# Reading a nanobody interface, mutation by mutation

The target is a DUF2187 domain-containing protein from Enterococcus.

Target sequence: MNYETIQLGQAYECQPVGLKKRITGEVIKKLDRCVVVNVERYDYIDHDEIQERCGKVVVRYEEIYGKALVSCFFS

Starting nanobody: EVQLVESGGGLVQPGGSLTLSCAASGFTYNFGPMAWYRQAPGKKRELVAGITYFGGTRYADSVKGRFTISRDNAKNSVYLQMNSLRAEDTAVYYCAARSVHYSDDDDRVYWGQGTLVTVSS

The predicted pose of the binder on its target:
Amino acid sequence: MNYETIQLGQAYECQPVGLKKRITGEVIKKLDRCVVVNVERYDYIDHDEIQERCGKVVVRYEEIYGKALVSCFFS
Amino acid sequence: EVQLVESGGGLVQPGGSLTLSCAASGFTYNFGPMAWYRQAPGKKRELVAGITYFGGTRYADSVKGRFTISRDNAKNSVYLQMNSLRAEDTAVYYCAARSVHYSDDDDRVYWGQGTLVTVSS
């Protein structure tokens, strides 16, 4: 996806920098080439790394694949 | 088996306070997102407050400043502190949760049975 299509406060499926598996999470900040995502759900293989990052991960726009279909907050 | 058990509902006067609790069990992994929803008679179920595993929160505009959601990840429990209660807060309150583990095969939302909150003079 790209800067123009990504919405703050919307959850996306994405592949964060430095993680092994895709996650779902809410975009909380948009930067020039990437976003900051609050992680909502993830593969447990990445648990320790996500814990060390306090649940915030960086995702390049090209690694955002689509809106998360179901969220406990807003979809 | 996954179970969500709500407690803390009851009758309270306007301006009063209640704390709702929801204990979740039966998951292999921790719960990820957890939330409180409510449904008043004749109305659609609406989100009241939500919290992520890592503590990100959201609130319906109607409860901001009065309600506080929190969680205890060690106990897989979520809480709703309700202050300055009003008659329009009268509803059945439901706990909802999803597994923190994201996979292609498990996208289910789990619901509790509900707990009644009545705000009346």
């Amino acid at each position: 996806m790209n800067y123009e299509t990504i919405q703050l406060g919307q959850a996306y499926e994405c592949q964060p920098v430095g993680l092994k598996k895709r996650i779902t999470g809410e975009v909380i900040k948009k930067l020039d080439r990437c976003v900051v995502v609050n992680v909502e759900r993830y593969d447990y293989i990445d648990h320790d790394e996500i814990q060390e990052r306090c649940g915030k991960v960086v995702v390049r726009y090209e690694e955002i694949y689509g809106k998360a279909l179901v969220s406990c907050f807003f979809s | 088996e996954v179970q969500l058990v709500e407690s803390g509902g009851g009758l309270v006067q306007p301006g009063g306070s209640l704390t709702l609790s929801c204990a979740a069990s039966g998951f292999t992994y921790n719960f990820g997102p957890m939330a409180w929803y409510r449904q008043a008679p004749g109305k659609k179920r609406e989100l009241v407050a939500g919290i992520t595993y890592f503590g990100g929160t959201r609130y319906a505009d109607s409860v901001k400043g009065r309600f506080t959601i929190s969680r205890d990840n060690a106990k897989n429990s979520v809480y709703l502190q309700m202050n300055s209660l009003r008659a329009e807060d009268t509803a059945v309150y439901y706990c909802a949760a999803r597994s923190v583990h994201y996979s292609d095969d498990d996208d289910r939302v789990y619901w509790g049975q509900g707990t009644l909150v009545t705000v009346s003079s």

The site centers on a target strand containing Glu40, Arg41 and Tyr42, along with helix residues Ile50 and Gln51 and a loop running from Val70 to Phe74. Of the nanobody's three binding loops, CDR3 pairs with the strand, CDR2 reaches the helix and Phe73, and CDR1 touches both strand and loop. Residues are numbered sequentially along each chain, not by an antibody scheme.

All structures and binding outcomes here are computed, not measured. Each mutant is built on and compared with the working design, the best sequence so far.

## 1. S99D

S99D, in CDR3, leaves predicted binding about the same. Serine and aspartate both hydrogen-bond to the target's Arg41 through their backbone. The added negative charge finds no salt bridge, and the binder's Asp107 loses its own with Arg41. The starting sequence remains the working design.

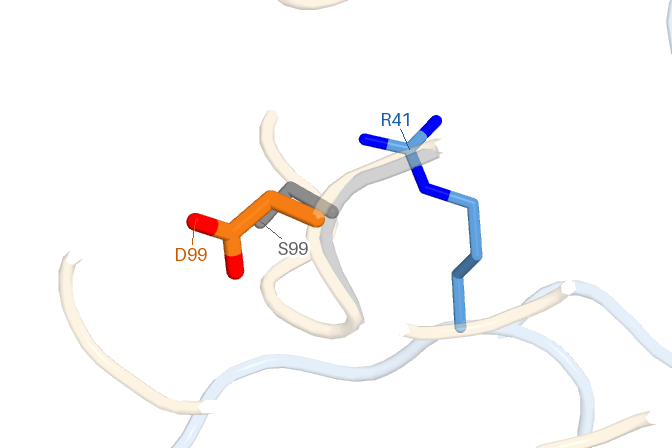
S99D beside target Arg41, with the old side chain in gray, the new one in orange and the target in blue. Each close-up shows one of several predicted models, with close polar atoms joined by dashes; the discussion ignores those that don't recur across predictions.

## 2. P33V

In CDR1, P33V comes out about level in the prediction. Proline rests against the target's Glu40, Arg41 and Cys72, whereas valine touches Cys72 and Phe73. Another compact, nonpolar residue seems acceptable here, but the working design keeps Pro33.

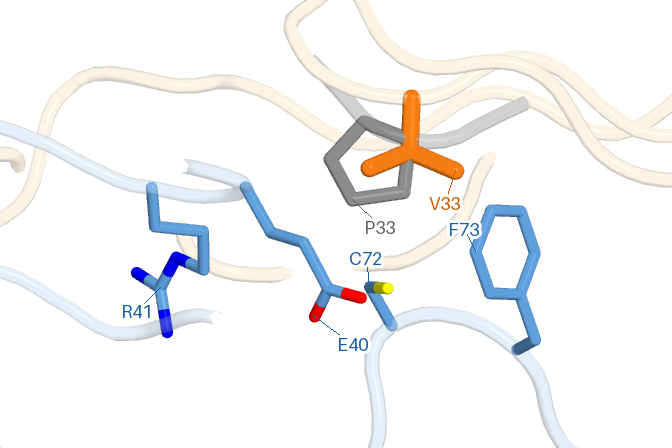
P33V with target Glu40, Arg41, Cys72 and Phe73.

## 3. R58L

Predicted affinity hardly moves with R58L in CDR2. Arginine forms a salt bridge with the target's Glu26 and lies against Phe73 and Phe74, while leucine only grazes Phe73. The salt bridge may be worth little, as often happens when water competes for the charges. Arg58 stays.

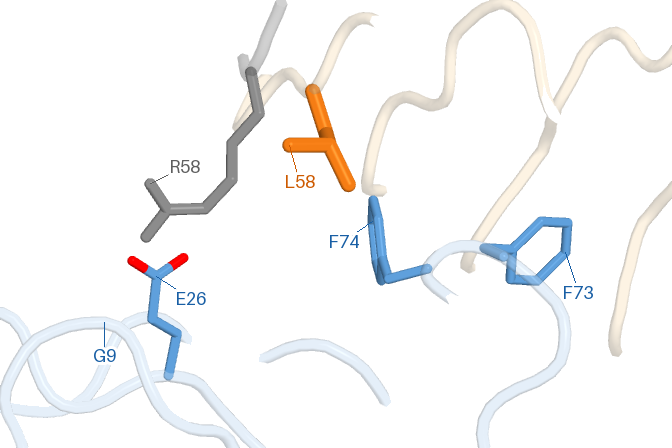
R58L with target Gly9, Glu26, Phe73 and Phe74.

## 4. R98M

R98M, in CDR3, is predicted to improve binding greatly. The binder's Arg98 touches the target's Val70 and hydrogen-bonds to its backbone, but it also presses against the target's Arg41, bringing two positive charges together.

Methionine gives up the hydrogen bond, keeps both neighbors and also reaches the target's Ser71 and Cys72. The likely benefit is that a long, flexible, uncharged side chain fills the space without the repulsion. This mutant becomes the working design.

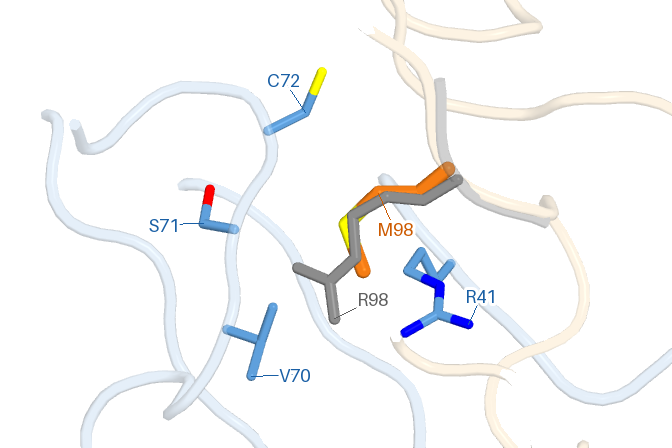
R98M with target Arg41, Val70, Ser71 and Cys72.

## 5. Y102L

The CDR3 mutant Y102L ranks about the same as the working design. Leucine loses tyrosine's hydrogen bond to the target's Glu13 and its contact with Arg22. It still sits against Ile23, Thr24, Arg41 and Tyr42 and keeps the backbone pairing with Tyr42, which suggests that these matter more than the hydroxyl. Tyr102 is retained.

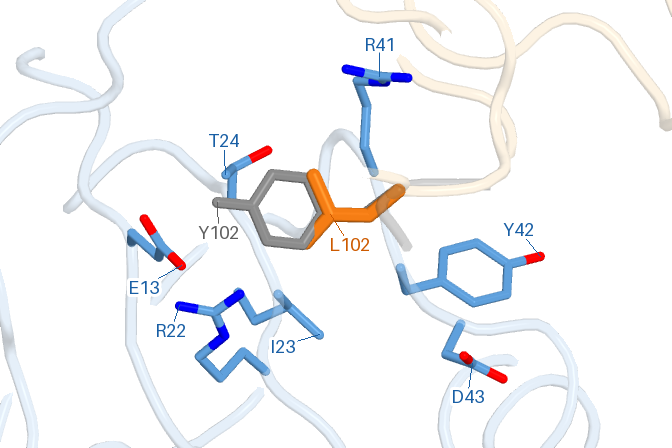
Y102L among target residues including Glu13, Ile23, Thr24, Arg41 and Tyr42.

## 6. A35L

A35L, in CDR1, comes out far behind in the prediction and is dropped. Both side chains touch the target's Phe73, but with leucine the binder's Pro33 loses that ring, and its Tyr37 loses a hydrogen bond to the backbone of target Cys72. The extra bulk probably nudges the target's loop out of place.

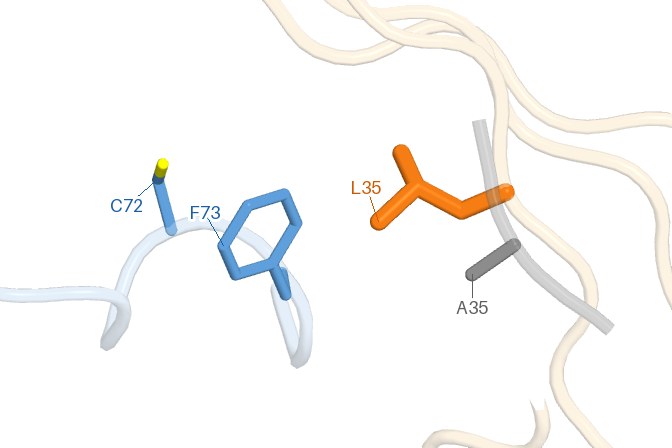
A35L with target Cys72 and Phe73.

## 7. P33I

Predicted affinity is much lower with P33I, so proline stays. Isoleucine keeps the target's Glu40, Arg41 and Phe73 but trades Cys72 for Phe74, and the binder's Met98 also loses Cys72. Since valine is tolerated, isoleucine may exceed the room available, although the valine mutant lacks R98M and so is an imperfect comparison.

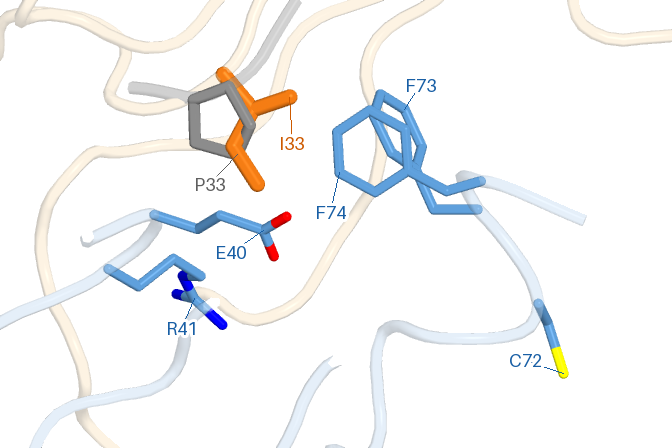
P33I with target Glu40, Arg41, Cys72, Phe73 and Phe74.

## 8. F54Y

F54Y, in CDR2, is predicted to impair binding. Phenylalanine nestles among the target's Tyr42, Ile50, Gln51 and Gly55. Tyrosine keeps these, adds target Val39 and Cys54, and hydrogen-bonds to Gln51. Elsewhere, however, the binder's Pro33 and Tyr37 lose their hold on target Cys72. Those losses, or the cost of partly burying a hydroxyl, may outweigh the gains. Phe54 stays.

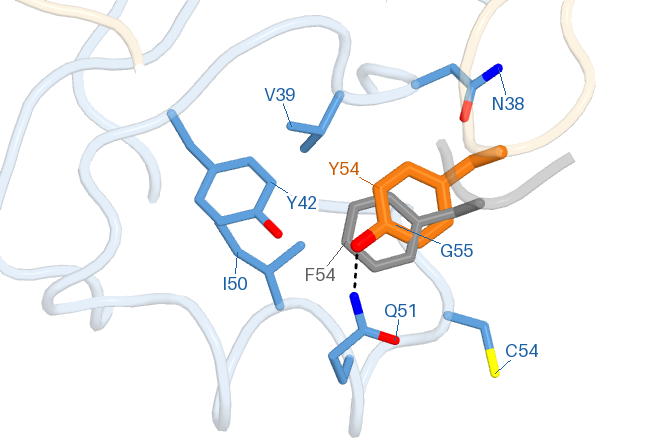
F54Y among target residues including Val39, Tyr42, Ile50 and Gln51.

## 9. S99E

S99E ranks far worse and is set aside. Serine's backbone hydrogen bond to the target's Arg41 disappears, and glutamate finds no lasting partner. The nanobody shifts, with its Pro33 leaving target Glu40, Arg41 and Cys72. Aspartate carries the same charge without penalty, so glutamate's length is the likelier problem.

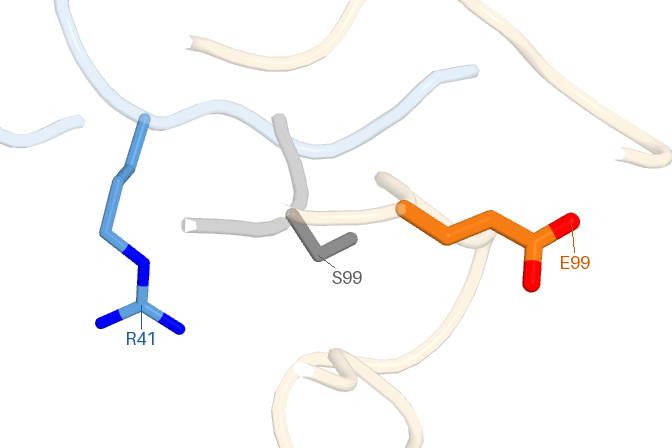
S99E with target Arg41.

## 10. R58E

The charge reversal R58E is predicted to diminish binding sharply. In the working design, arginine leans on the target's Phe73, whereas glutamate merely brushes Gly9. Leucine also gives up most contact here at no apparent cost, so the trouble may be a negative charge near the target's Glu26. Arg58 is kept.

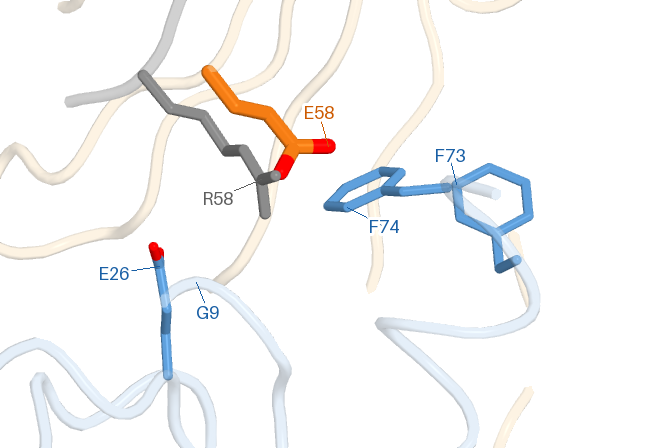
R58E with target Gly9, Glu26, Phe73 and Phe74.

## 11. F54W

F54W comes out behind in the prediction and is not kept. Tryptophan retains phenylalanine's partners and adds the target's Val39 and His47, so the contacts alone do not explain the result. Taken with the tyrosine mutant, it suggests that this patch fits phenylalanine better than a larger, more polar aromatic.

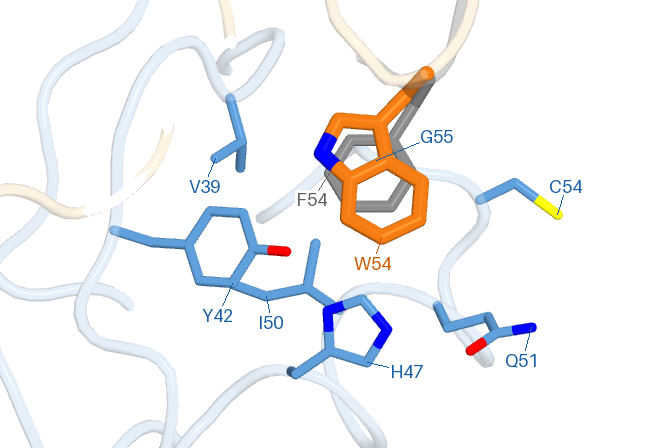
F54W among target residues including Val39, Tyr42, His47, Ile50 and Gln51.

## 12. D107L

With D107L in CDR3, predicted affinity is lower. Aspartate only skims the target's Arg41 and Val70, while leucine makes firmer contact with Val70. That nonpolar contact may not repay the loss of a negative charge near Arg41, since charges attract even without touching. Asp107 stays.

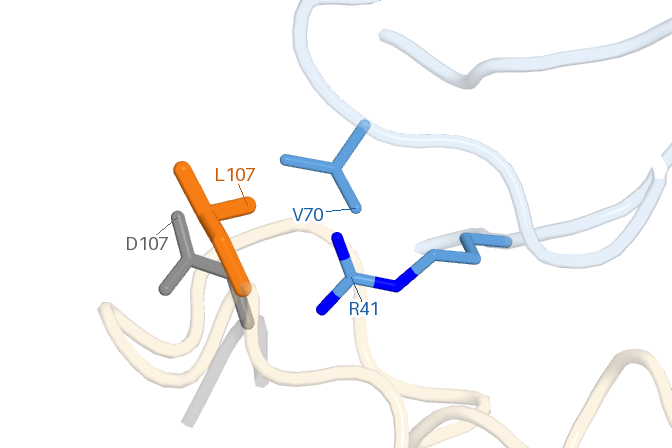
D107L with target Arg41 and Val70.

## 13. V100L

V100L, also in CDR3, is predicted to boost binding. Valine and leucine both lie against the target's Tyr42 and pair with its backbone, so the differences appear elsewhere. The binder's Ser99 gains a side-chain hydrogen bond to target Arg41, and the binder's His101 exchanges its links to target Arg41 and Asp43 for a hydrogen bond to Tyr42. Leucine may seat the loop better along the strand. The mutation joins the working design.

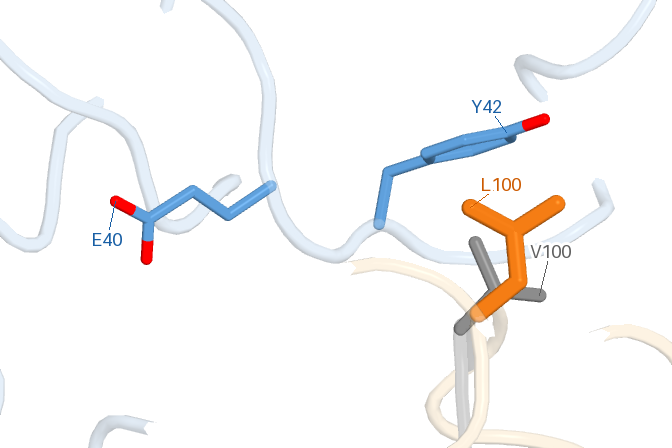
V100L with target Glu40 and Tyr42.

## 14. Y102D

Y102D ranks far worse and is discarded. In this working design, tyrosine covers the target's Ile23, Arg41 and Tyr42, hydrogen-bonds to Thr24 and pairs with the backbone of Tyr42. Aspartate loses all of this, touching only target Tyr44 as the nanobody changes position. Given that leucine is tolerated, the position appears to need nonpolar bulk, which a short, charged side chain cannot supply.

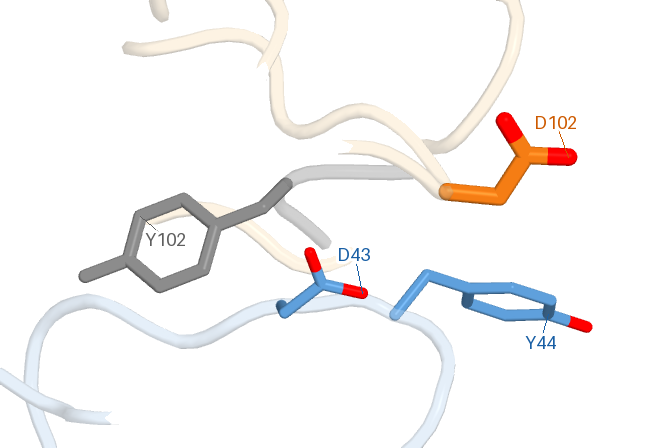
Y102D with target Asp43 and Tyr44, the previous binder overlaid on the mutant's pose.

## 15. S99V

Predicted affinity is far lower with S99V. Serine now bonds to the target's Arg41 through both backbone and hydroxyl, whereas valine makes no stable contact and the binder moves on the target. Valine branches close to the backbone and may distort the loop. Across the variants tried, a short, polar residue seems to fit best, and Ser99 stays.

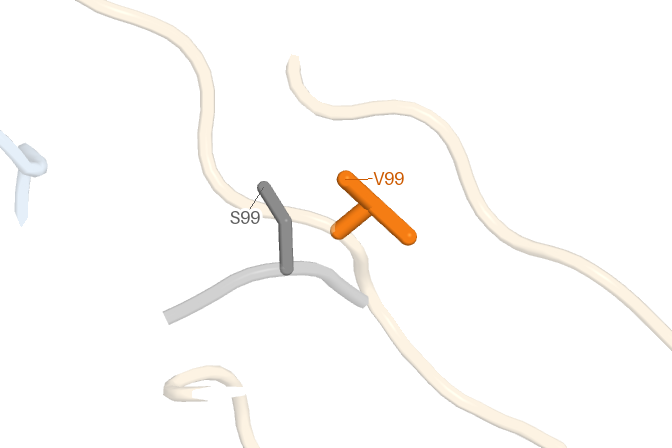
S99V, with the previous binder overlaid on the mutant's pose.

## 16. F31P

F31P, in CDR1, comes out ahead in the prediction. Neither residue touches the target consistently, so the effect is presumably indirect. The binder's Tyr29 gains contact with target Tyr44, and its His101 returns from target Tyr42 to Arg41 and Asp43, while its Ser99 loses the side-chain bond to Arg41. Proline restricts the backbone and may hold CDR1 in a suitable shape. The mutation is carried forward.

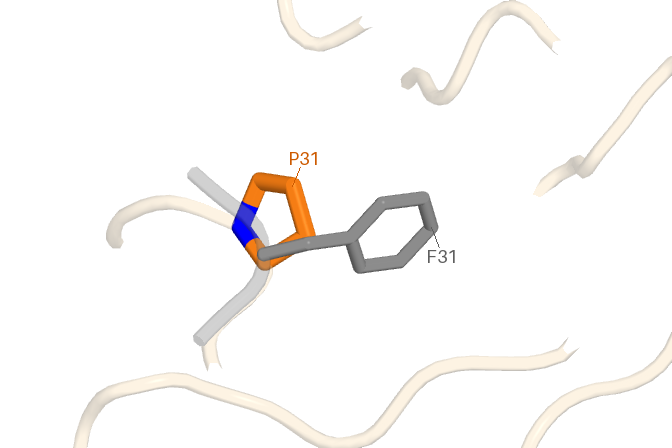
F31P in close-up, with no target residue near enough to draw.

## The resulting design

The best design of the series is F31P+R98M+V100L. It ranks far better than the starting nanobody, and its interface is predicted with confidence.

Final sequence: EVQLVESGGGLVQPGGSLTLSCAASGFTYNPGPMAWYRQAPGKKRELVAGITYFGGTRYADSVKGRFTISRDNAKNSVYLQMNSLRAEDTAVYYCAAMSLHYSDDDDRVYWGQGTLVTVSS

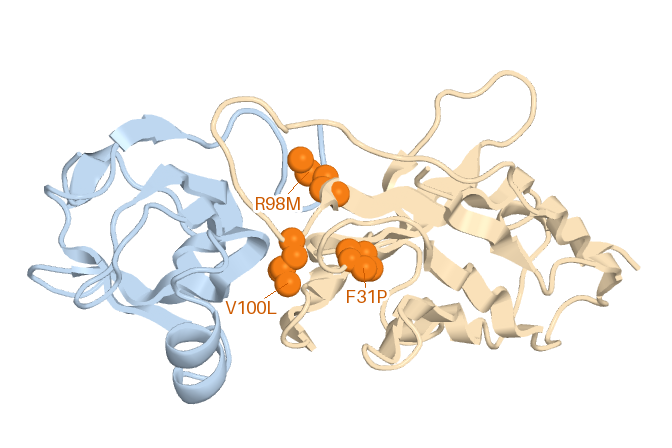
The whole final complex, with the target in pale blue, the binder in pale orange and the side chains of F31P+R98M+V100L as orange spheres.

## What this target wants from a binder

The predictions favor a CDR3 that follows the target's strand, with binder positions 99 to 102 making backbone hydrogen bonds to target Arg41 and Tyr42. That stretch does best with a short, polar residue at 99, leucine over valine at 100, and a bulky residue such as tyrosine or leucine at 102. Around the target's Arg41, the preference is for uncharged methionine at binder position 98, the largest predicted gain, and aspartate over leucine at 107.

In the binder's other loops, the predictions favor Phe54 against the target's helix, compact residues at 33 and 35 beside the target's Phe73, and proline at 31, away from direct contact. Position 58 accepts arginine or leucine.

They disfavor arginine at 98, an acidic residue at 58 or 102, glutamate or valine at 99, and oversized side chains at 33, 35 and 54. As position 54 shows, touching more of the target does not by itself raise predicted affinity.